Substitutions in an antibody against a phage head closure protein

The antibody covers a patch of loops and strands on a phage head closure protein from Liquorilactobacillus. This surface mixes charged, polar and aromatic side chains with exposed backbone.

Target sequence: MATKYTPSQMAKTADFGSVKSVQNKFSKAYIPTFVKQFTLHYAPVKRTLTQTIMLAETTLADSKIIAVRHNPKLEESMKVQIGKDTYSIEDISIDETNEYITYDFVTISKVKKGGA

Starting antibody Fv: VH: EVQLQESGPSLVKPSQTLSLTCSVTGDSVSSDNWSWIRKFPGNKLEYMGYILSSGKTGYHPSLKSRISITRDTSKNQYYLQLNSVTTEDTATYYCARKDLDYWGQGTSVTVSS VL: DIVLTQSPATLSVTPGDSVSLSCRASQSVFDYLHWYQQKSHESPRLLIKYADLRESGIPSRFSGSGSGTDFTLSINSVETEDFGMYFCQQSETEHPTFGGGTKLEIK

Co-folded model of the target and the binder:
Amino acid sequence: MATKYTPSQMAKTADFGSVKSVQNKFSKAYIPTFVKQFTLHYAPVKRTLTQTIMLAETTLADSKIIAVRHNPKLEESMKVQIGKDTYSIEDISIDETNEYITYDFVTISKVKKGGA
Amino acid sequence: EVQLQESGPSLVKPSQTLSLTCSVTGDSVSSDNWSWIRKFPGNKLEYMGYILSSGKTGYHPSLKSRISITRDTSKNQYYLQLNSVTTEDTATYYCARKDLDYWGQGTSVTVSS
Amino acid sequence: DIVLTQSPATLSVTPGDSVSLSCRASQSVFDYLHWYQQKSHESPRLLIKYADLRESGIPSRFSGSGSGTDFTLSINSVETEDFGMYFCQQSETEHPTFGGGTKLEIK
């Protein structure tokens, strides 16, 4: 299940936070704006072929799994920003291995414009 | 209400082995993860090492050649053994749960001839 | 090893004052930084975990902030029971380290 990740495998970063309605000064409209709470390093987690096939006809077909160091501040209600893309958290699965350093496995799906 | 209590000698001679016991109540030694920490004169804290529920251990690199952490699940205790002590090992020794959320009261150990 | 540098070494205050204690890491520890209080003749007590998450039972006058390399423990309106030593500790690596401590004392 969980493995030890090297620093090079954990080089990428993801921002965790929420999306809030913020008024634009010029248009006066409220627009969804990502508000970061913290940043974690992550490693992508590869699905097996069987897992990929099982998800292909579901709403999770385009979802990804990332591994982050265990962090109790993670909540499924949060959004994740990687680059310019915002993702919803679908699931947080705890690393059940008995190691000193453990990881959380976070399943994320891309949010379309205007989504929460 | 996890409680930890250290016990062992308060005085150890140089070159001897320091042996300490941590007695745990309110939690199972076999199903959780445990650590030893010490505080030197001058308020410097050092994380010494751990024992996981699997029995796997990890130690501070400077202590690796002379430290051992073990447990006895039937007594709900875990132990610190530090070989070949010197006066530089004089400190207050604490047992604690791995996340350092529960600590024992500490036991003062002096290494002196 | 990750070195944690706490400042000031000693902070002398009157009860009712608000104070901030600093902890700086030699490299990023992200939010894997924790704060402990140790009063005279007592064991360390966990106050704040993961930079800003208050441990259960800790008064709301204690708060933490920061990420990466710079962290702050704030005590709003210091009470007489708050005097003692304060330590930061990182858990980013398998070799946790502690700061040298800040002594909070009565002026």

Antibody residues carry H: for the heavy chain or L: for the light chain and are numbered sequentially along each. Residues without a prefix belong to the target. The heavy chain meets the loop from Asn98 to Tyr100, while the light chain reaches His41, the stretch from Arg69 to Lys73, and Tyr100 and Ile101.

All structures and binding effects here are computed, not measured, and may be mistaken. Each candidate is built on and compared with the template, the best design so far.

The first candidate is H:Ser53Asp + L:Tyr50Arg. The serine, in CDR-H2, hydrogen bonds to Asn98. The tyrosine, in CDR-L2, lies against Asn71 and Pro72, and its backbone bonds to Lys73. Predicted binding is greatly reduced, and no reliable pose emerges. Arginine may suffer from replacing a flat ring with positive charge beside Lys73.

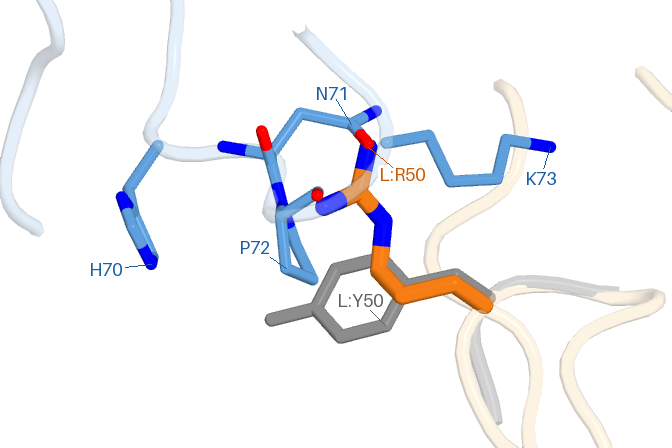
L:Tyr50Arg overlaid on the template's pose near Asn71, Pro72 and Lys73, with the old side chain gray, the new one orange and target residues blue. These views use one predicted model apiece and draw its polar contacts as dashes; the text counts only contacts that most of the models share.

Next comes H:Leu52Glu + H:Ser53Glu + L:Phe30Tyr. The leucine rests on Asn98 and Glu99, the serine bonds to Asn98, and the CDR-L1 phenylalanine touches His41. The candidate comes out ahead in the prediction and becomes the template. H:Glu52 lies along Glu99 and Tyr100 and bonds to the Tyr100 backbone, H:Glu53 bonds to Asn98, and L:Tyr30 covers Leu40 as well as His41. H:Ser54 lets go of Asn98, while H:Asn33 gains bonds to the backbone of Asn98 and Glu99. A firmer hold on this loop's backbone plausibly helps, though the substitutions cannot be credited separately.

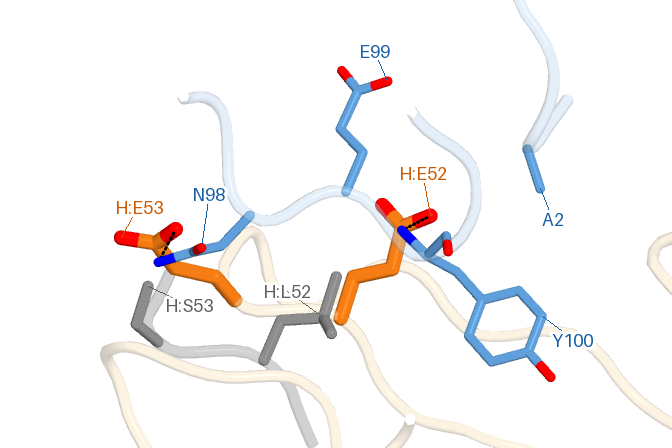
H:Leu52Glu and H:Ser53Glu with Asn98, Glu99 and Tyr100.

In H:Asn33Lys + H:Tyr50Glu, the asparagine is that backbone partner in CDR-H1, and the tyrosine packs against Tyr100. Computed binding goes down sharply, leaving the pose uncertain. Lysine cannot both donate and accept hydrogen bonds as an amide does, and glutamate probably makes a poor neighbor for the Tyr100 ring.

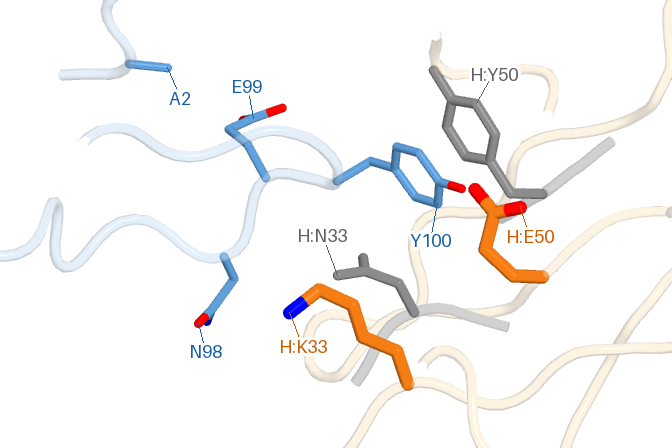
H:Asn33Lys and H:Tyr50Glu with Asn98, Glu99 and Tyr100.

H:Tyr50Val + L:Glu92Gly changes the same tyrosine and a CDR-L3 glutamate that bonds to His41 and, through its backbone, to Arg69. The pair is predicted to destabilize the complex severely, and no dependable pose is found. Valine may be too short to reach Tyr100, and glycine offers His41 no side chain.

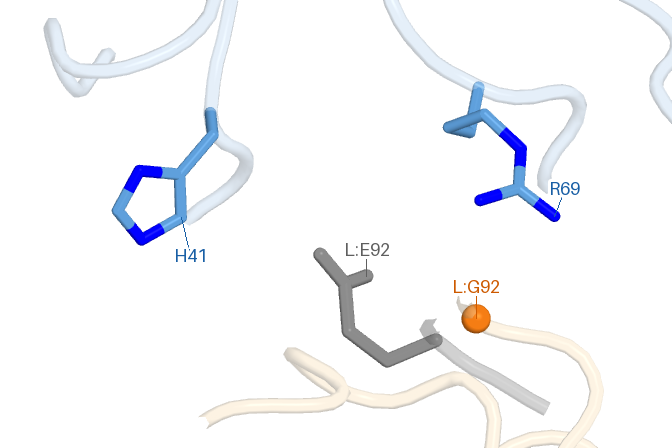
L:Glu92Gly with His41 and Arg69.

The next candidate is H:Glu52Asp + L:Tyr32Arg + L:Asp52Gly. H:Glu52 holds the Tyr100 backbone, L:Tyr32 packs against Leu40 and Arg69 and bonds to the latter's backbone, and L:Asp52 forms a salt bridge with Lys73. This is expected to be a much weaker binder, and its placement is unresolved. Adding positive charge beside Arg69 while removing negative charge beside Lys73 probably opposes this basic stretch.

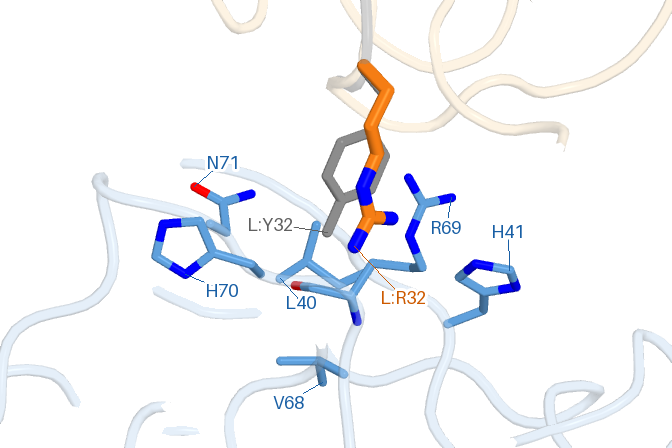
L:Tyr32Arg overlaid on the template's pose near Leu40, His41 and Arg69.

L:Asp52Pro + L:Glu94Pro replaces the partner of Lys73 and a CDR-L3 residue resting on Ile101. It falls far behind in the prediction, without a trustworthy pose. Proline cannot form the salt bridge, and its rigid backbone may distort either loop.

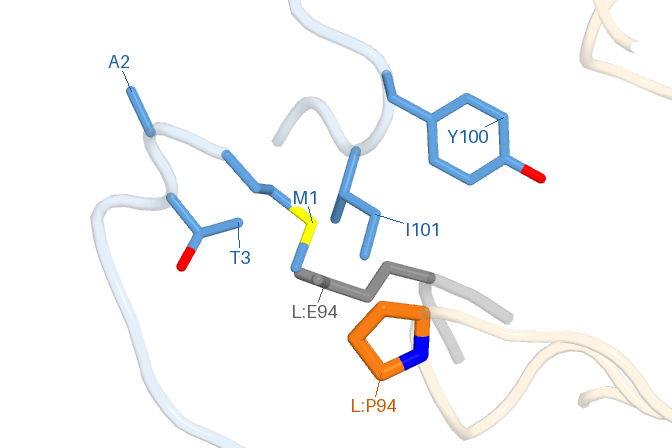
L:Glu94Pro with Thr3, Tyr100 and Ile101.

L:Tyr30Phe + L:Leu53Ile + L:Ser91Leu alters the ring over Leu40 and His41, a leucine against Lys73, and a serine whose backbone bonds to Arg69. Predicted binding drops steeply. The phenylalanine touches Thr13, Thr39 and His41, the isoleucine still meets Lys73, and the new leucine keeps the backbone bond and reaches Tyr100. However, L:Glu92 loses its bond to His41 and L:Tyr50 no longer packs against Lys73. The extra bulk at L:91 may disturb its neighbors.

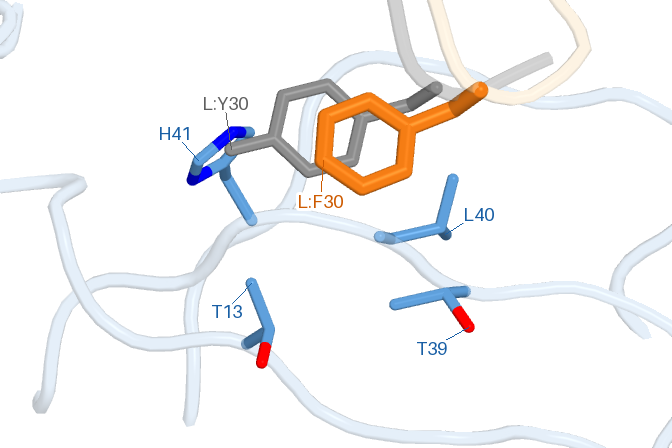
L:Tyr30Phe with Thr13, Thr39, Leu40 and His41.

With H:Glu52Arg + L:Tyr50Arg + L:Pro96Thr, the residues replaced are the glutamate at the Tyr100 backbone, the tyrosine along Asn71 to Lys73, and a proline that grazes Tyr100. Computed binding is far lower, and the model settles on no clear pose. Arginine is a poor hydrogen bond acceptor, so it is unlikely to stand in for glutamate, and L:Arg50 again brings like charge toward Lys73.

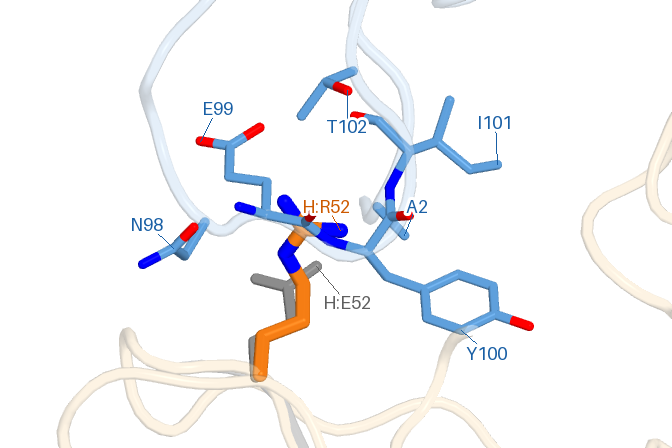
H:Glu52Arg overlaid on the template's pose near Asn98, Glu99 and Tyr100.

H:Asp32Thr + L:Glu94Phe changes a CDR-H1 aspartate with no lasting target contact and the glutamate on Ile101. Predicted binding is improved, and both substitutions enter the template. The threonine only brushes Asn98, whereas L:Phe94 packs against Met1, Thr3 and Ile101 and bonds through its backbone to Tyr100. Meanwhile Tyr100 loses a bond to H:Tyr47 and its packing with H:Lys98. A ring probably suits this largely nonpolar spot better than a carboxylate, although the threonine may also contribute.

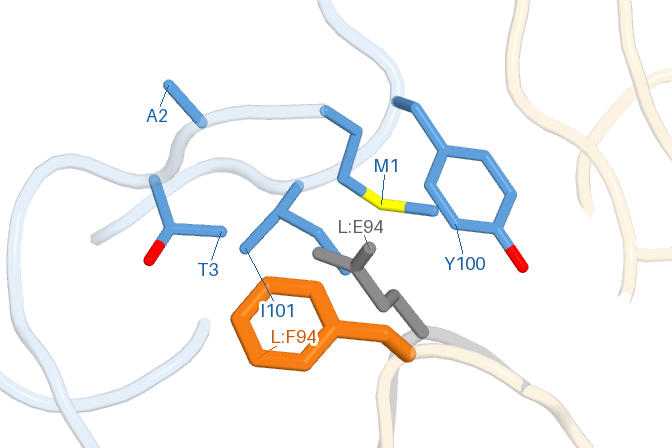
L:Glu94Phe with Met1, Thr3, Tyr100 and Ile101.

In L:Tyr30Asp + L:His95Val, the tyrosine covers Thr39, Leu40 and His41, while the CDR-L3 histidine has no steady contact. The result is expected to bind much more weakly. Neither new residue engages the target and the pose shifts, costing heavy chain contacts with Glu99 and Tyr100. The ring may therefore help position the whole antibody.

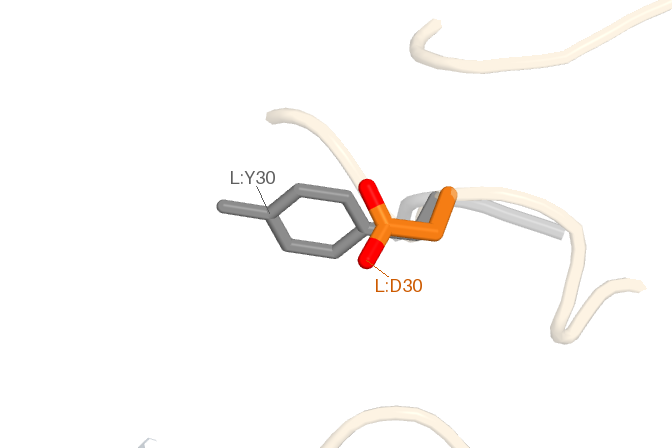
L:Tyr30Asp with the old binder overlaid on the new pose and no target residue in range.

H:Thr32Ile + L:Tyr30His + L:Thr93Ile changes the same tyrosine, the threonine brushing Asn98, and a CDR-L3 threonine without steady contact. The candidate comes out well behind in the prediction. The isoleucines add no contacts, and the histidine bonds to and packs against His41 but misses Thr39 and Leu40. Despite new light chain contacts with Phe38, His70 and Pro72, hydrogen bonds to Asn71 and Tyr100 vanish, as does the one from L:Glu92 to His41. The smaller ring may cover too little of the strand.

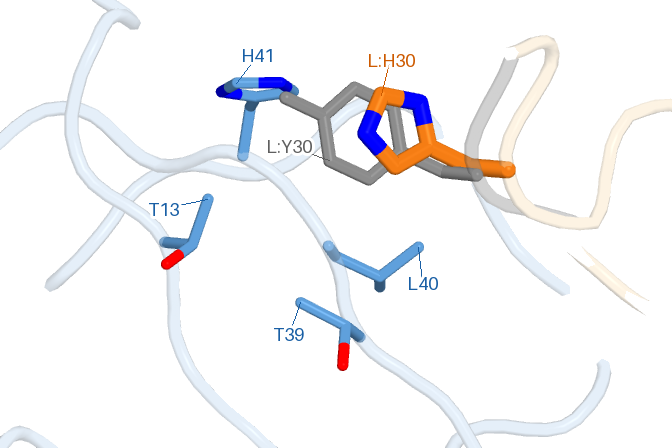
L:Tyr30His with Thr13, Thr39, Leu40 and His41.

L:Tyr30Phe + L:His95Pro again pairs the ring on Thr39 to His41 with the noncontacting histidine. Computed binding goes down. The phenylalanine keeps the ring's contacts and adds Thr13, and the proline stays clear of the target. As in the earlier phenylalanine candidate, the bond from L:Glu92 to His41 and the packing of L:Tyr50 on Lys73 disappear. The hydroxyl may help seat the light chain, but the proline could also be responsible.

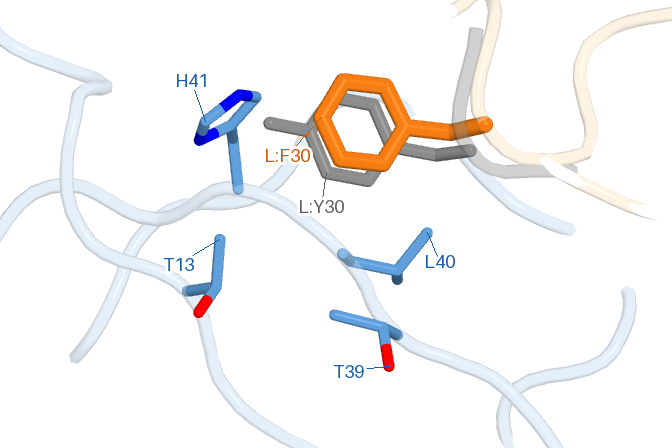
L:Tyr30Phe with Thr13, Thr39, Leu40 and His41.

H:Glu52Phe + L:Phe94Asp alters two residues that both bond to Tyr100, the second also packing against Met1, Thr3 and Ile101. Predicted binding is heavily reduced, with no credible pose. Phenylalanine's side chain cannot hydrogen bond, and aspartate probably fits poorly against Ile101.

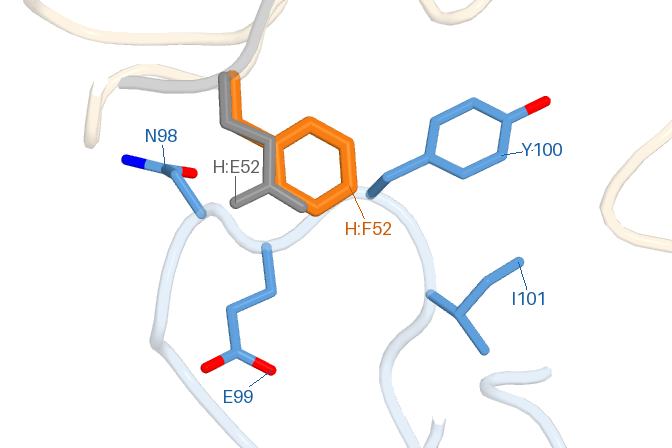
H:Glu52Phe overlaid on the template's pose near Asn98, Glu99 and Tyr100.

H:Glu52Leu + L:Phe94Glu returns these same partners of Tyr100 to their starting residues. This is predicted to destabilize the complex greatly. The leucine rests on Asn98 and Glu99, and the glutamate on Tyr100 and Ile101, but neither bonds to Tyr100. H:Ser54 regains Asn98 and H:Lys56 forms a salt bridge with Glu99, while H:Asn33 loses its backbone bonds. At least one of H:Glu52 and L:Phe94 thus appears to matter considerably.

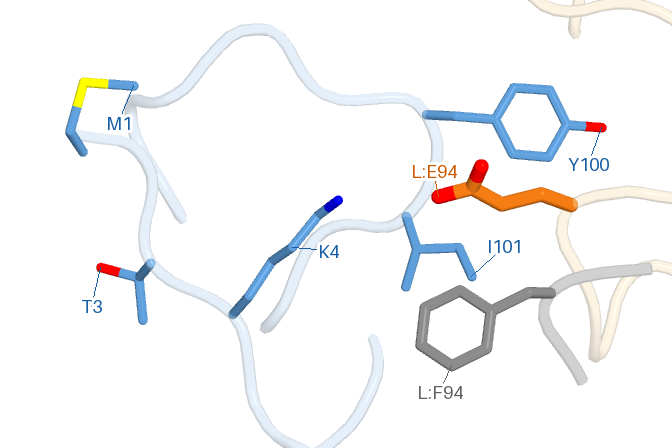
L:Phe94Glu with Met1, Thr3, Lys4, Tyr100 and Ile101.

In H:Glu53Gly + L:Glu92Asp, the first glutamate bonds to and packs against Asn98, and the second does likewise with His41 while its backbone holds Arg69. Computed binding goes up, making this the new template. Glycine only skims Asn98, aspartate keeps the bonds to His41 and Arg69, and L:Phe94 now also packs against Tyr100. The contacts do not clearly explain the gain. A shorter acid may be cheaper to immobilize, or removing charge near Glu99 may ease repulsion.

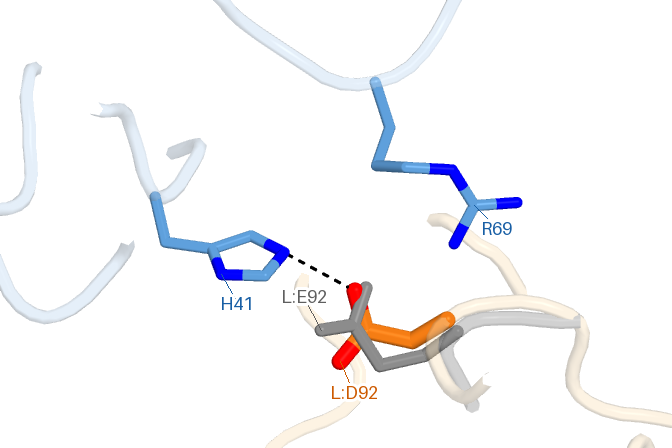
L:Glu92Asp with His41 and Arg69.

L:Asp92Pro + L:Pro96Asp exchanges the aspartate holding His41 and Arg69 with the proline grazing Tyr100. The candidate trails by a wide margin in the prediction. L:Pro92 retains only the backbone bond to Arg69, and L:Asp96 bonds to Tyr100, but L:Tyr30 loses Thr13, Thr39 and Leu40. The new bond apparently cannot repay the loosened hold around His41.

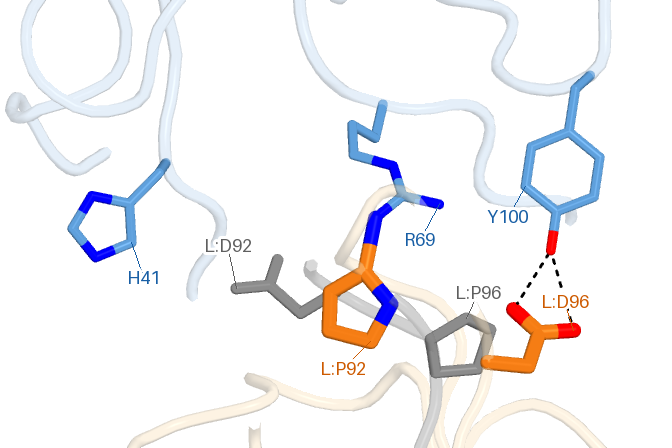
L:Asp92Pro and L:Pro96Asp with His41, Arg69 and Tyr100.

L:Tyr50Met + L:Asp52Glu changes the ring along Asn71 to Lys73 and the aspartate paired with Lys73. A much weaker binder is expected, and no convincing pose appears. Although the charge is preserved, the longer acid or the loss of the flat ring may spoil the fit.

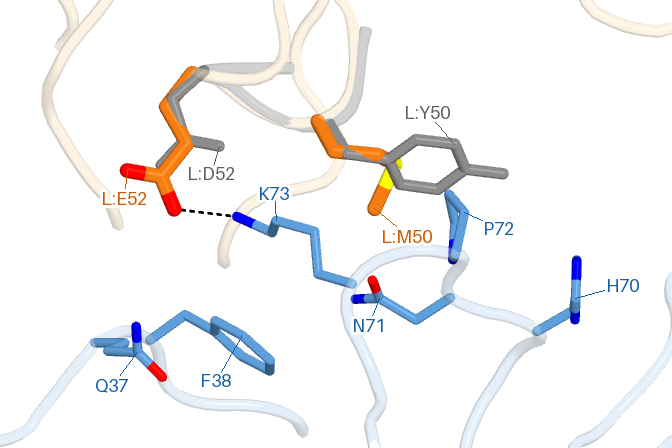
L:Tyr50Met and L:Asp52Glu with Asn71, Pro72 and Lys73.

The best design overall is the template carrying H:Asp32Thr + H:Leu52Glu + H:Ser53Gly + L:Phe30Tyr + L:Glu92Asp + L:Glu94Phe relative to the start. Its predicted binding is greatly improved, and its interface is modelled with confidence.

Final antibody Fv: VH: EVQLQESGPSLVKPSQTLSLTCSVTGDSVSSTNWSWIRKFPGNKLEYMGYIEGSGKTGYHPSLKSRISITRDTSKNQYYLQLNSVTTEDTATYYCARKDLDYWGQGTSVTVSS VL: DIVLTQSPATLSVTPGDSVSLSCRASQSVYDYLHWYQQKSHESPRLLIKYADLRESGIPSRFSGSGSGTDFTLSINSVETEDFGMYFCQQSDTFHPTFGGGTKLEIK

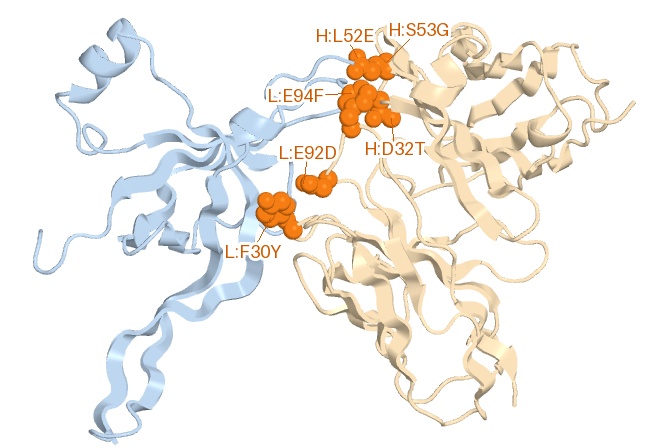
The final complex, with the target pale blue, the antibody pale orange and side chains that differ from the start as orange spheres.

Along the target loop from Asn98 to Ile101, the predictions favor backbone hydrogen bonds from H:Asn33 and H:Glu52, with aromatic packing around Tyr100 from H:Tyr47, H:Tyr50 and L:Phe94, which also covers Thr3 and Ile101. H:53 seems to need no side chain. Around His41, they favor tyrosine at L:30 and an acid at L:92, aspartate in the best design. From Arg69 to Lys73, they favor tyrosines at L:32 and L:50, aspartates at L:31 and L:52 to pair with Lys73, and backbone bonds to Arg69 from L:91 and L:92.

The predictions disfavor arginine facing that basic stretch, smaller or charged replacements for the interface rings, and new prolines in CDR-L2 or CDR-L3. Because substitutions were always made in combination, these preferences are firmer as a pattern than at any single position.